Interviewer: The target is a response regulator transcription factor from Actinomycetes.

Target sequence: MGAGRRVIDPELAMSAWEIGDNPLTRREVEVLGLVAAGAETGQIATATNLSVGTVRNYLTTIVNKLGARNRIDALRTARENGWL

Starting minibinder: HPDSSSLRPLWFEATLPSGRRLNLLFVVRYPPDASDADRRRFERALEDYVEATARRGGIEVFRMPSPAEIARSLRRAQ

Modelled complex:
Amino acid sequence: MGAGRRVIDPELAMSAWEIGDNPLTRREVEVLGLVAAGAETGQIATATNLSVGTVRNYLTTIVNKLGARNRIDALRTARENGWL
Amino acid sequence: HPDSSSLRPLWFEATLPSGRRLNLLFVVRYPPDASDADRRRFERALEDYVEATARRGGIEVFRMPSPAEIARSLRRAQ
Repeated sequence: MGAGRRVIDPELAMSAWEIGDNPLTRREVEVLGLVAAGAETGQIATATNLSVGTVRNYLTTIVNKLGARNRIDALRTARENGWL
Repeated sequence: HPDSSSLRPLWFEATLPSGRRLNLLFVVRYPPDASDADRRRFERALEDYVEATARRGGIEVFRMPSPAEIARSLRRAQ
């Protein structure tokens, strides 16, 4: 008999940074962290209870704040600086 | 529908023995067949694990509401 218990196997990513040492707001980090987890814009909207348009605005703001060229560059920049 | 899995951001704040404060963000990706009960059970286990591990290091940690949870609370109060 196989195990009588169901075990789910979620994927998990963690980020940690000191309060006050991040140019991104909590909401911006949440959006960028979901990008890092491989989320498409629709998945981000669902996870944050935001519209797709609002998520796109957050991504634009994040990219601009970090002086990045695009969301992948923004993700790399945030990781290198310990903001994600 | 484009989403076959669900993503769940979970926030914690940690206070180190030095007094320094950290944000912790966990992003959990659940398989599509995970029930709400399975998700709650995993999140409780994760919270318990984080709190127990932090306590061993003299670190105080607690779960923070997400922006979505705050927004839902404000809508109910309105």

Designer: All structures and binding outcomes here are computed predictions, with no experiment behind them.

Interviewer: The first trial makes the binder swaps R21D, N23I and F26M. What happens?

Designer: Arg21 and Asn23 form backbone hydrogen bonds with target Ile19 and Trp17, respectively, and Phe26 rests against target Leu12 and Met14. The trio is predicted to be strongly deleterious. No reliable binding mode emerges. The new side chains may disturb the pairing of binder and target strands, though no single swap can be blamed.

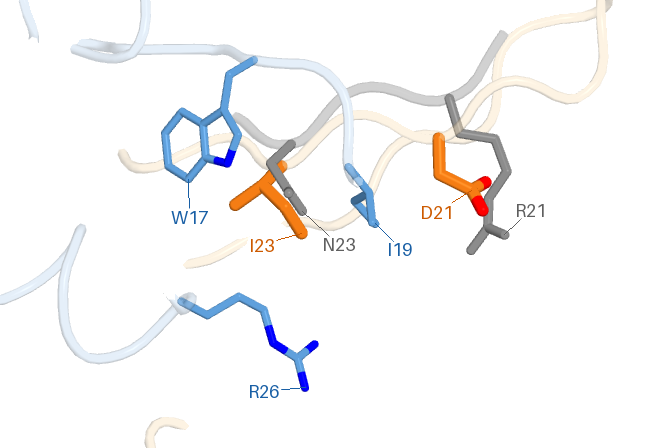
N23I and R21D near target Trp17, Ile19 and Arg26, with old side chains gray, new ones orange and target residues blue. Dashes in these pictures mark polar contacts in a single prediction; the text counts only contacts that most of the models share.

Interviewer: What about N23P with P67E?

Designer: Besides its backbone bond, Asn23 touches target Trp17 and Ile19, while Pro67 meets target Arg27. This pair is predicted to be deleterious. Glu67 gains a salt bridge to that arginine, but binder positions 21 and 23 lose their backbone bonds to the target. Proline has no amide hydrogen to donate, which probably frays this end of the strand pairing.

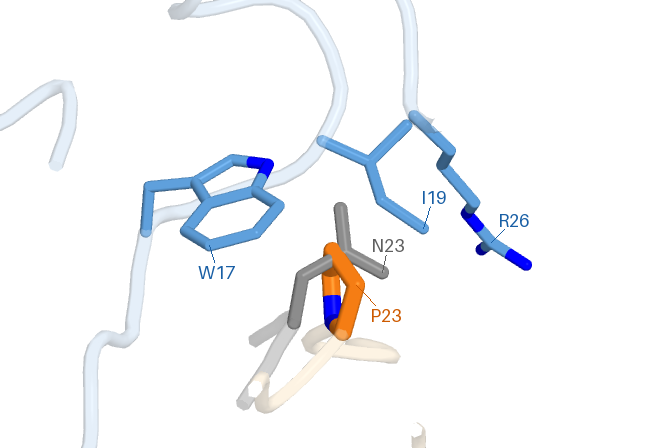
N23P beside target Trp17, Ile19 and Arg26.

Interviewer: How do R20N, P65A and S66A fare?

Designer: Arg20 forms a salt bridge with target Glu18. In a binder loop, the Pro65 backbone hydrogen-bonds to target Arg26, which Ser66 grazes. Together the swaps are predicted to be highly deleterious, leaving the binder's placement uncertain. Neutral asparagine cannot keep the salt bridge, which may contribute.

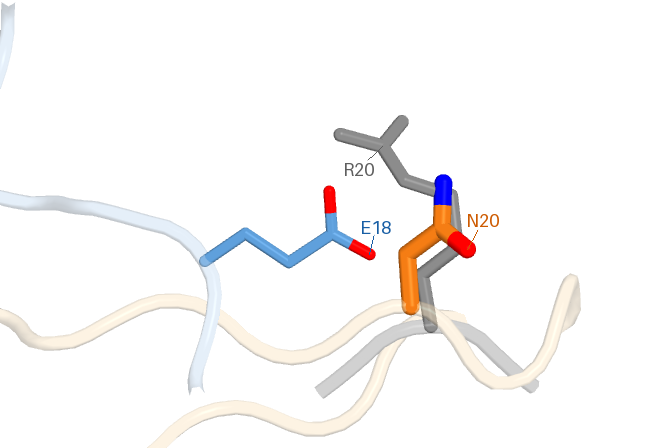
R20N beside target Glu18.

Interviewer: Suppose N23P and P67E return, joined by W11R?

Designer: Trp11, on the binder's first strand, nestles among target Trp17, Arg26, Val29 and Glu30, hydrogen-bonding to the glutamate. The set is predicted to be severely deleterious, with no dependable complex. The other two swaps do less harm without W11R, which points to the tryptophan. Arginine probably cannot replace its broad ring, and it brings positive charge near target Arg26.

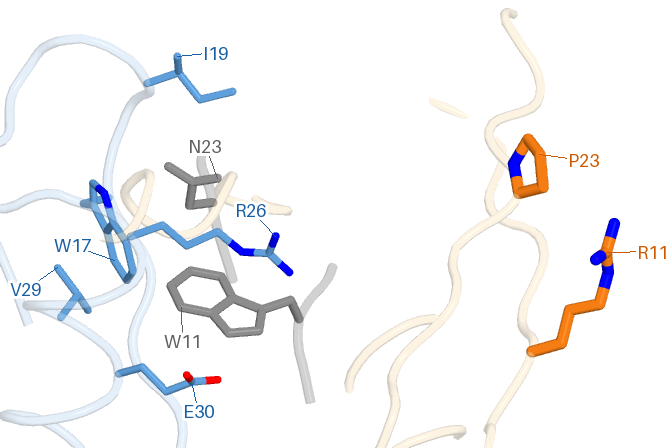
N23P and W11R among target Trp17, Ile19, Arg26, Val29 and Glu30.

Interviewer: And S5A, L7A and P9E?

Designer: These face the target's helical region: Ser5 brushes target Gln43, Leu7 lies against target Leu34 and Ala39, and Pro9 against target Glu30. The change is predicted to be strongly deleterious, and the binder finds no convincing position. Alanine may leave a hydrophobic gap, and the new glutamate may repel target Glu30.

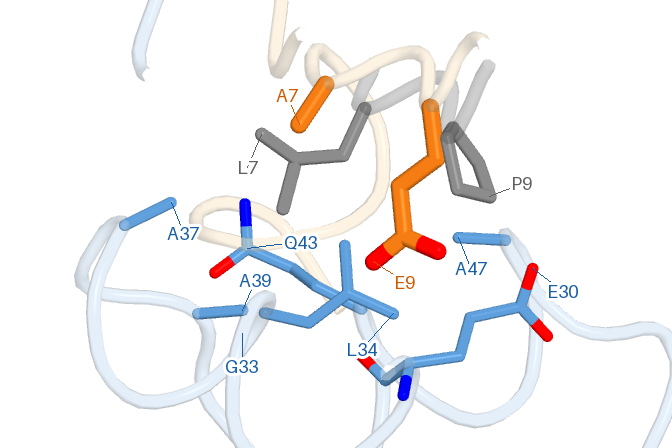
L7A and P9E facing target Glu30, Leu34, Ala39 and Gln43.

Interviewer: What comes of L22I and M64S?

Designer: Leu22, on the pairing strand, contacts target Trp17 and Glu18, while Met64 only skims target Arg26. These swaps are predicted to be beneficial, so this variant replaces the starting design as the parent sequence, the one that further swaps build on. Ile22 also reaches target Ala16, and Ser64 hydrogen-bonds to target Arg26. Either isoleucine's preference for strands or the new polar contact could explain the gain.

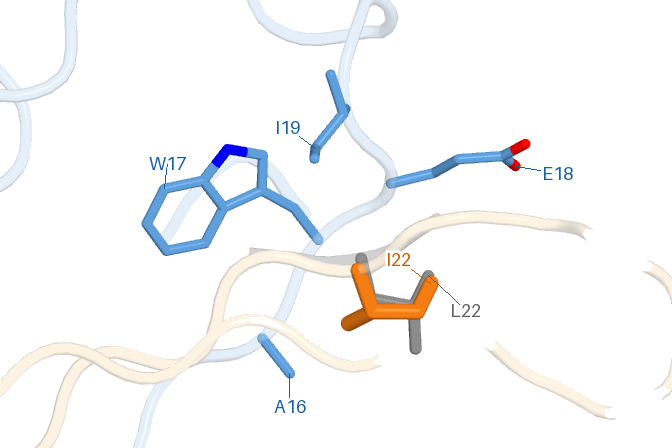
L22I alongside target Ala16, Trp17, Glu18 and Ile19.

Interviewer: From there, what do I22Q, V27T and R41M do?

Designer: Ile22 covers target Ala16 through Glu18. Val27 pairs its backbone with target Ala13 and leans on target Leu34 and Ala37, and Arg41 sits by the like-charged target Arg5. The combination is predicted to be very deleterious, without a trustworthy bound structure. Making two hydrophobic strand positions polar plausibly outweighs any relief from charge repulsion.

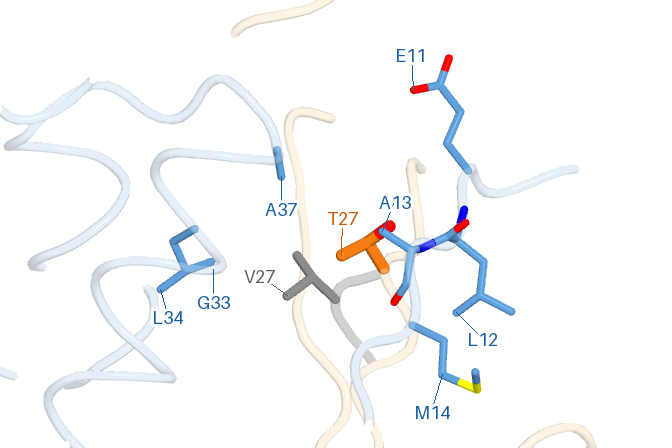
V27T near target Ala13, Leu34 and Ala37.

Interviewer: How about R29W, R41A and I59M?

Designer: Arg29 holds target Glu11 by a backbone bond and a salt bridge, and also hydrogen-bonds to the backbone of target Ala37. Arg41 still neighbors target Arg5, and Ile59 has no lasting target contact. This trial is predicted to be beneficial, and all three swaps enter the parent sequence.

Trp29 keeps the backbone bond and trades the other polar links for packing against target Glu11, Ala39 and Gln43. Neither Ala41 nor Met59 steadily engages the target, and binder Trp11 loses its hydrogen bond. The gain may come from the broad new ring, from reduced repulsion at position 41, or from both.

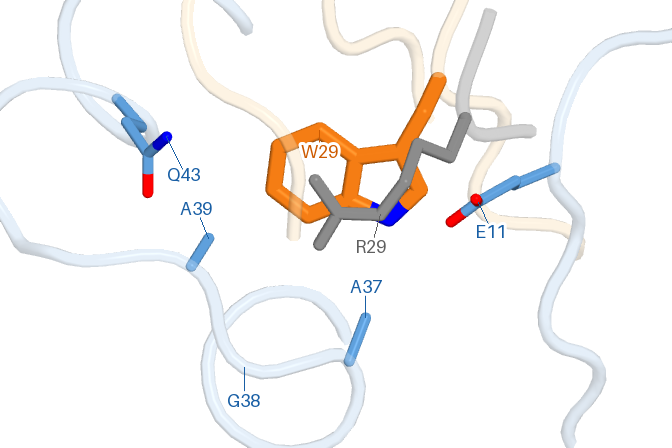
R29W among target Glu11, Ala37, Ala39 and Gln43.

Interviewer: What follows from L24K, P31I and A68K?

Designer: Leu24 touches target Ala16, Pro31 touches target Pro10, and Ala68 has no regular partner on the target. The result is predicted to be sharply deleterious, with the complex poorly defined. Lysine may put charge on a nonpolar patch, and the loop may need proline's stiffness.

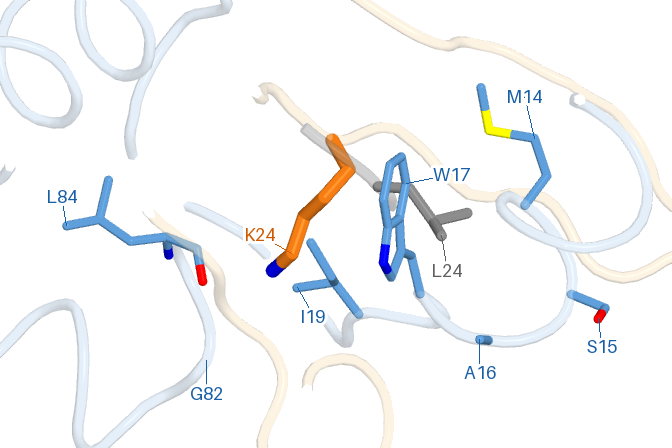
L24K near target Met14, Ser15, Ala16 and Trp17.

Interviewer: And W11H, R21L and I22M?

Designer: Trp11 still lies between target Trp17 and the helix bearing target Val29. Arg21 pairs with target Ile19, and Ile22 contacts target Trp17. These are predicted to be highly deleterious together. No clear arrangement remains to inspect, but histidine's smaller, more polar ring may underfill the tryptophan's site.

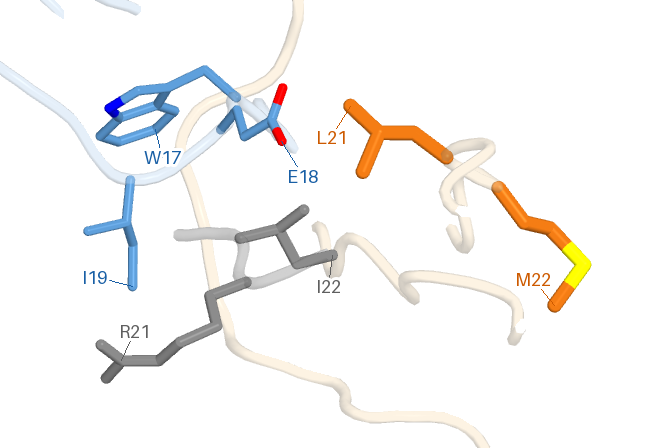
R21L and I22M beside target Trp17, Glu18 and Ile19.

Interviewer: What if the swaps are W11Y and R21N?

Designer: Trp11 starts in that same site, and Arg21 lies along target Ile19. The pair is predicted to be strongly deleterious, again without a credible binding mode. An aromatic ring alone may be insufficient at position 11, or short asparagine may support the strand less well than arginine.

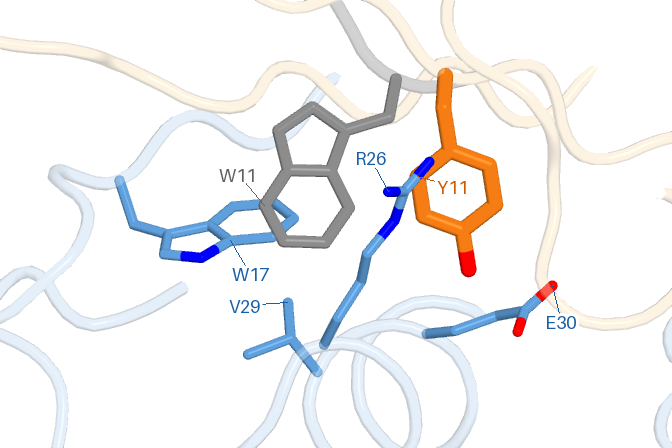
W11Y among target Trp17, Arg26, Val29 and Glu30.

Interviewer: How do L7I, P65A and A71L turn out?

Designer: Leu7 now contacts target Leu34, Gln43 and Ala47. Pro65 no longer holds the target steadily, and Ala71 just reaches target Leu12. The set is predicted to be beneficial and is carried into the parent sequence.

Ile7 keeps target Gln43 and Ala47, and Ala65 grazes target Met14. Leu71 settles onto target Pro10 and Leu12, although binder Tyr30 and Phe26, respectively, let go of those residues. The longer leucine plausibly helps the binder's third helix cover the target's hydrophobic strand, but its contribution is not isolated.

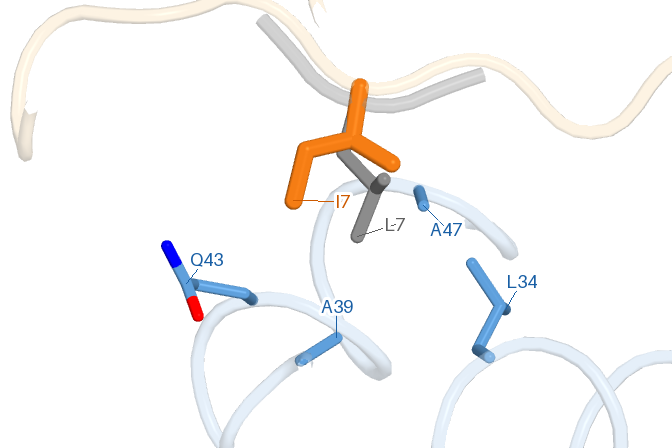
L7I near target Leu34, Ala39, Gln43 and Ala47.

Interviewer: What about R21I, P31N and Q78I?

Designer: Arg21 pairs with target Ile19, Pro31 rests on target Pro10, and the terminal Gln78 meets target Val7. This variant is predicted to be severely deleterious, and its docking is uncertain. Isoleucine normally suits strands and nonpolar neighbors, so the contacts offer little explanation beyond a possible loss of proline's fit.

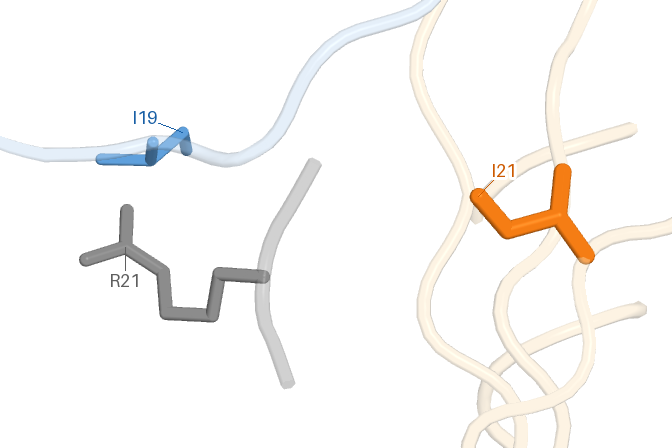
R21I beside target Ile19.

Interviewer: And R39Q, F42R and F62K, in the binder's helices?

Designer: Phe42 presses against target Ile8 and Pro10. Arg39 lightly touches target Ile8, and Phe62 skims target Met14 and Ala16. The swaps are predicted to be very deleterious, yielding no reliable complex. Charged side chains probably suit these nonpolar surfaces poorly, and losing the rings might also loosen the binder's fold.

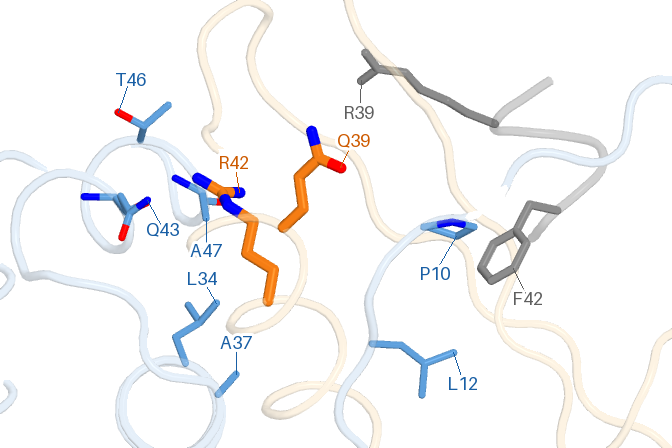
F42R and R39Q with target Pro10, Leu12, Leu34 and Gln43.

Interviewer: What is the effect of E13M with Y30W?

Designer: Glu13 touches target Ile19, and Tyr30 touches target Ile8, at opposite ends of the paired strand. The effect is predicted to be strongly deleterious. The bound geometry is unresolved, and the contacts do not say why, since both replacements could suit an isoleucine neighbor.

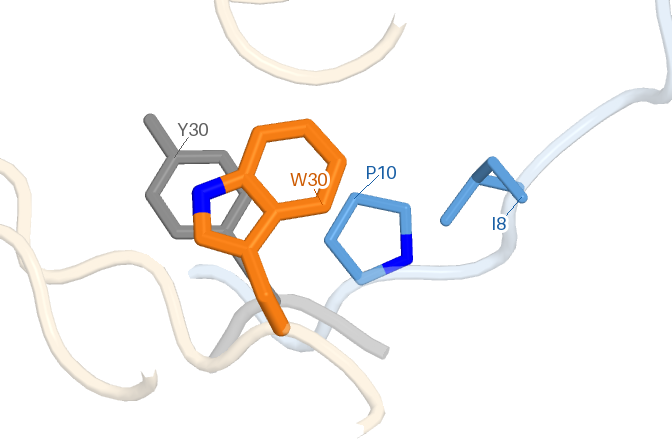
Y30W next to target Ile8 and Pro10.

Interviewer: How does a trial of W11R, L25T and V27T go?

Designer: Trp11 and Leu25 both lean on target Trp17, and Val27 on target Leu34 and Ala37. Leu25 and Val27 also make backbone bonds to target Ser15 and Ala13. It is predicted to be highly deleterious, with no well-defined interface. Threonine favors strands, so lost hydrophobic packing seems likelier than a backbone problem, and W11R may account for much of it.

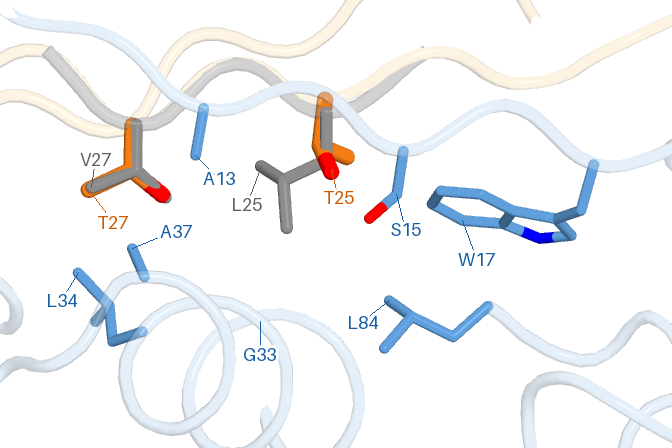
L25T and V27T facing target Ala13, Ser15, Trp17, Leu34 and Ala37.

Interviewer: What do I7V, L25Q and D38N bring?

Designer: Ile7 contacts target Gln43 and Ala47, Leu25 sits against target Trp17, and Asp38 forms a salt bridge with target Arg6. Jointly they are predicted to be sharply deleterious, and the binder cannot be placed with confidence. Shorter reach at position 7, polarity at 25 and lost charge at 38 could each contribute.

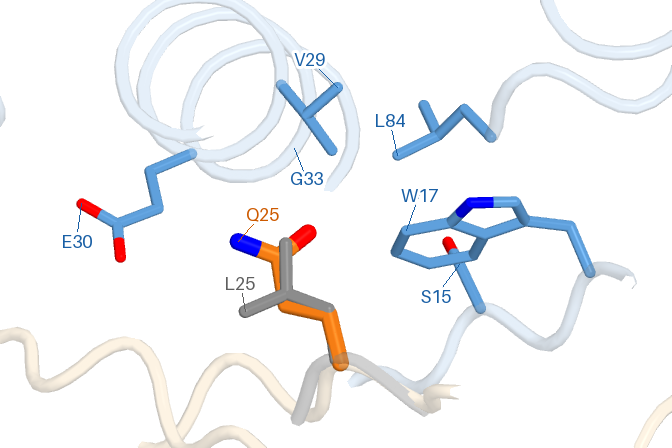
L25Q near target Ser15, Trp17, Val29 and Glu30.

Interviewer: And R20T with Q78N?

Designer: Arg20 pairs its charge with target Glu18, while Gln78 lies against target Val7. These two are predicted to be severely deleterious, leaving no convincing complex. As with R20N, the salt bridge is a suspect, though neither trial changes Arg20 alone.

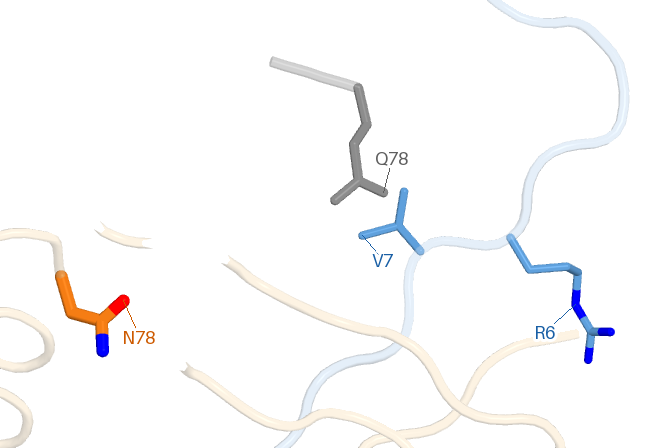
Q78N beside target Arg6 and Val7.

Interviewer: What happens with F26L, V27M and I70V?

Designer: Phe26 contacts target Met14, Val27 contacts target Leu34 and Ala37, and Ile70 spans target Leu12 and Met14. The trial is predicted to be strongly deleterious. Yet Leu26 retains its partner, Met27 keeps its backbone bond and packing while adding target Gly33, and Val70 loses only target Met14. That hardly explains so large a drop. Perhaps side-chain shape matters here as well as hydrophobicity.

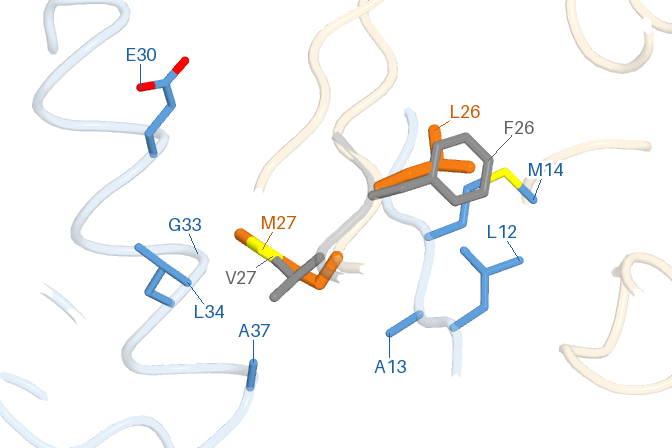
V27M and F26L among target Ala13, Met14, Gly33, Leu34 and Ala37.

Interviewer: Which design comes out best overall?

Designer: The one carrying L7I, L22I, R29W, R41A, I59M, M64S, P65A and A71L. It is predicted to be far better than the start, with a confidently modelled interface.

Its sequence: HPDSSSIRPLWFEATLPSGRRINLLFVVWYPPDASDADRRAFERALEDYVEATARRGGMEVFRSASPAEILRSLRRAQ

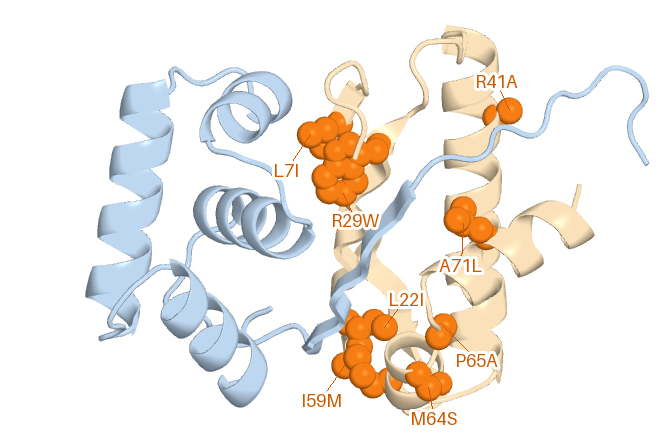
The whole final complex, with the target pale blue, the binder pale orange and side chains that differ from the start as orange spheres.

Interviewer: So what does this target want from a binder?

Designer: The predictions favor a partner strand, with binder positions 21, 23, 25, 27 and 29 bonding to the backbones of target Ile19, Trp17, Ser15, Ala13 and Glu11. Along it they favor fitted hydrophobic side chains: the binder's Ile22, Leu24, Leu25, Phe26, Val27 and Trp29. On the neighboring binder strand, Trp11 supplies a large ring between target Trp17 and a target helix, and Ile7 reaches target Gln43 and Ala47.

The binder's helices add nonpolar cover, with Phe42, Met59, Ile70 and Leu71 lying along the target from Ile8 to Glu18. At the edges, binder Arg20, Asp38 and Arg75 offer opposite charges to target Glu18, Arg6 and Asp9.

Because the swaps come in groups, most single-position preferences remain inferences. Still, the predictions favor keeping Trp11, Arg20, Arg21 and Pro31, and avoiding proline within the pairing strand, like charges across the interface, and polar side chains on the hydrophobic contacts.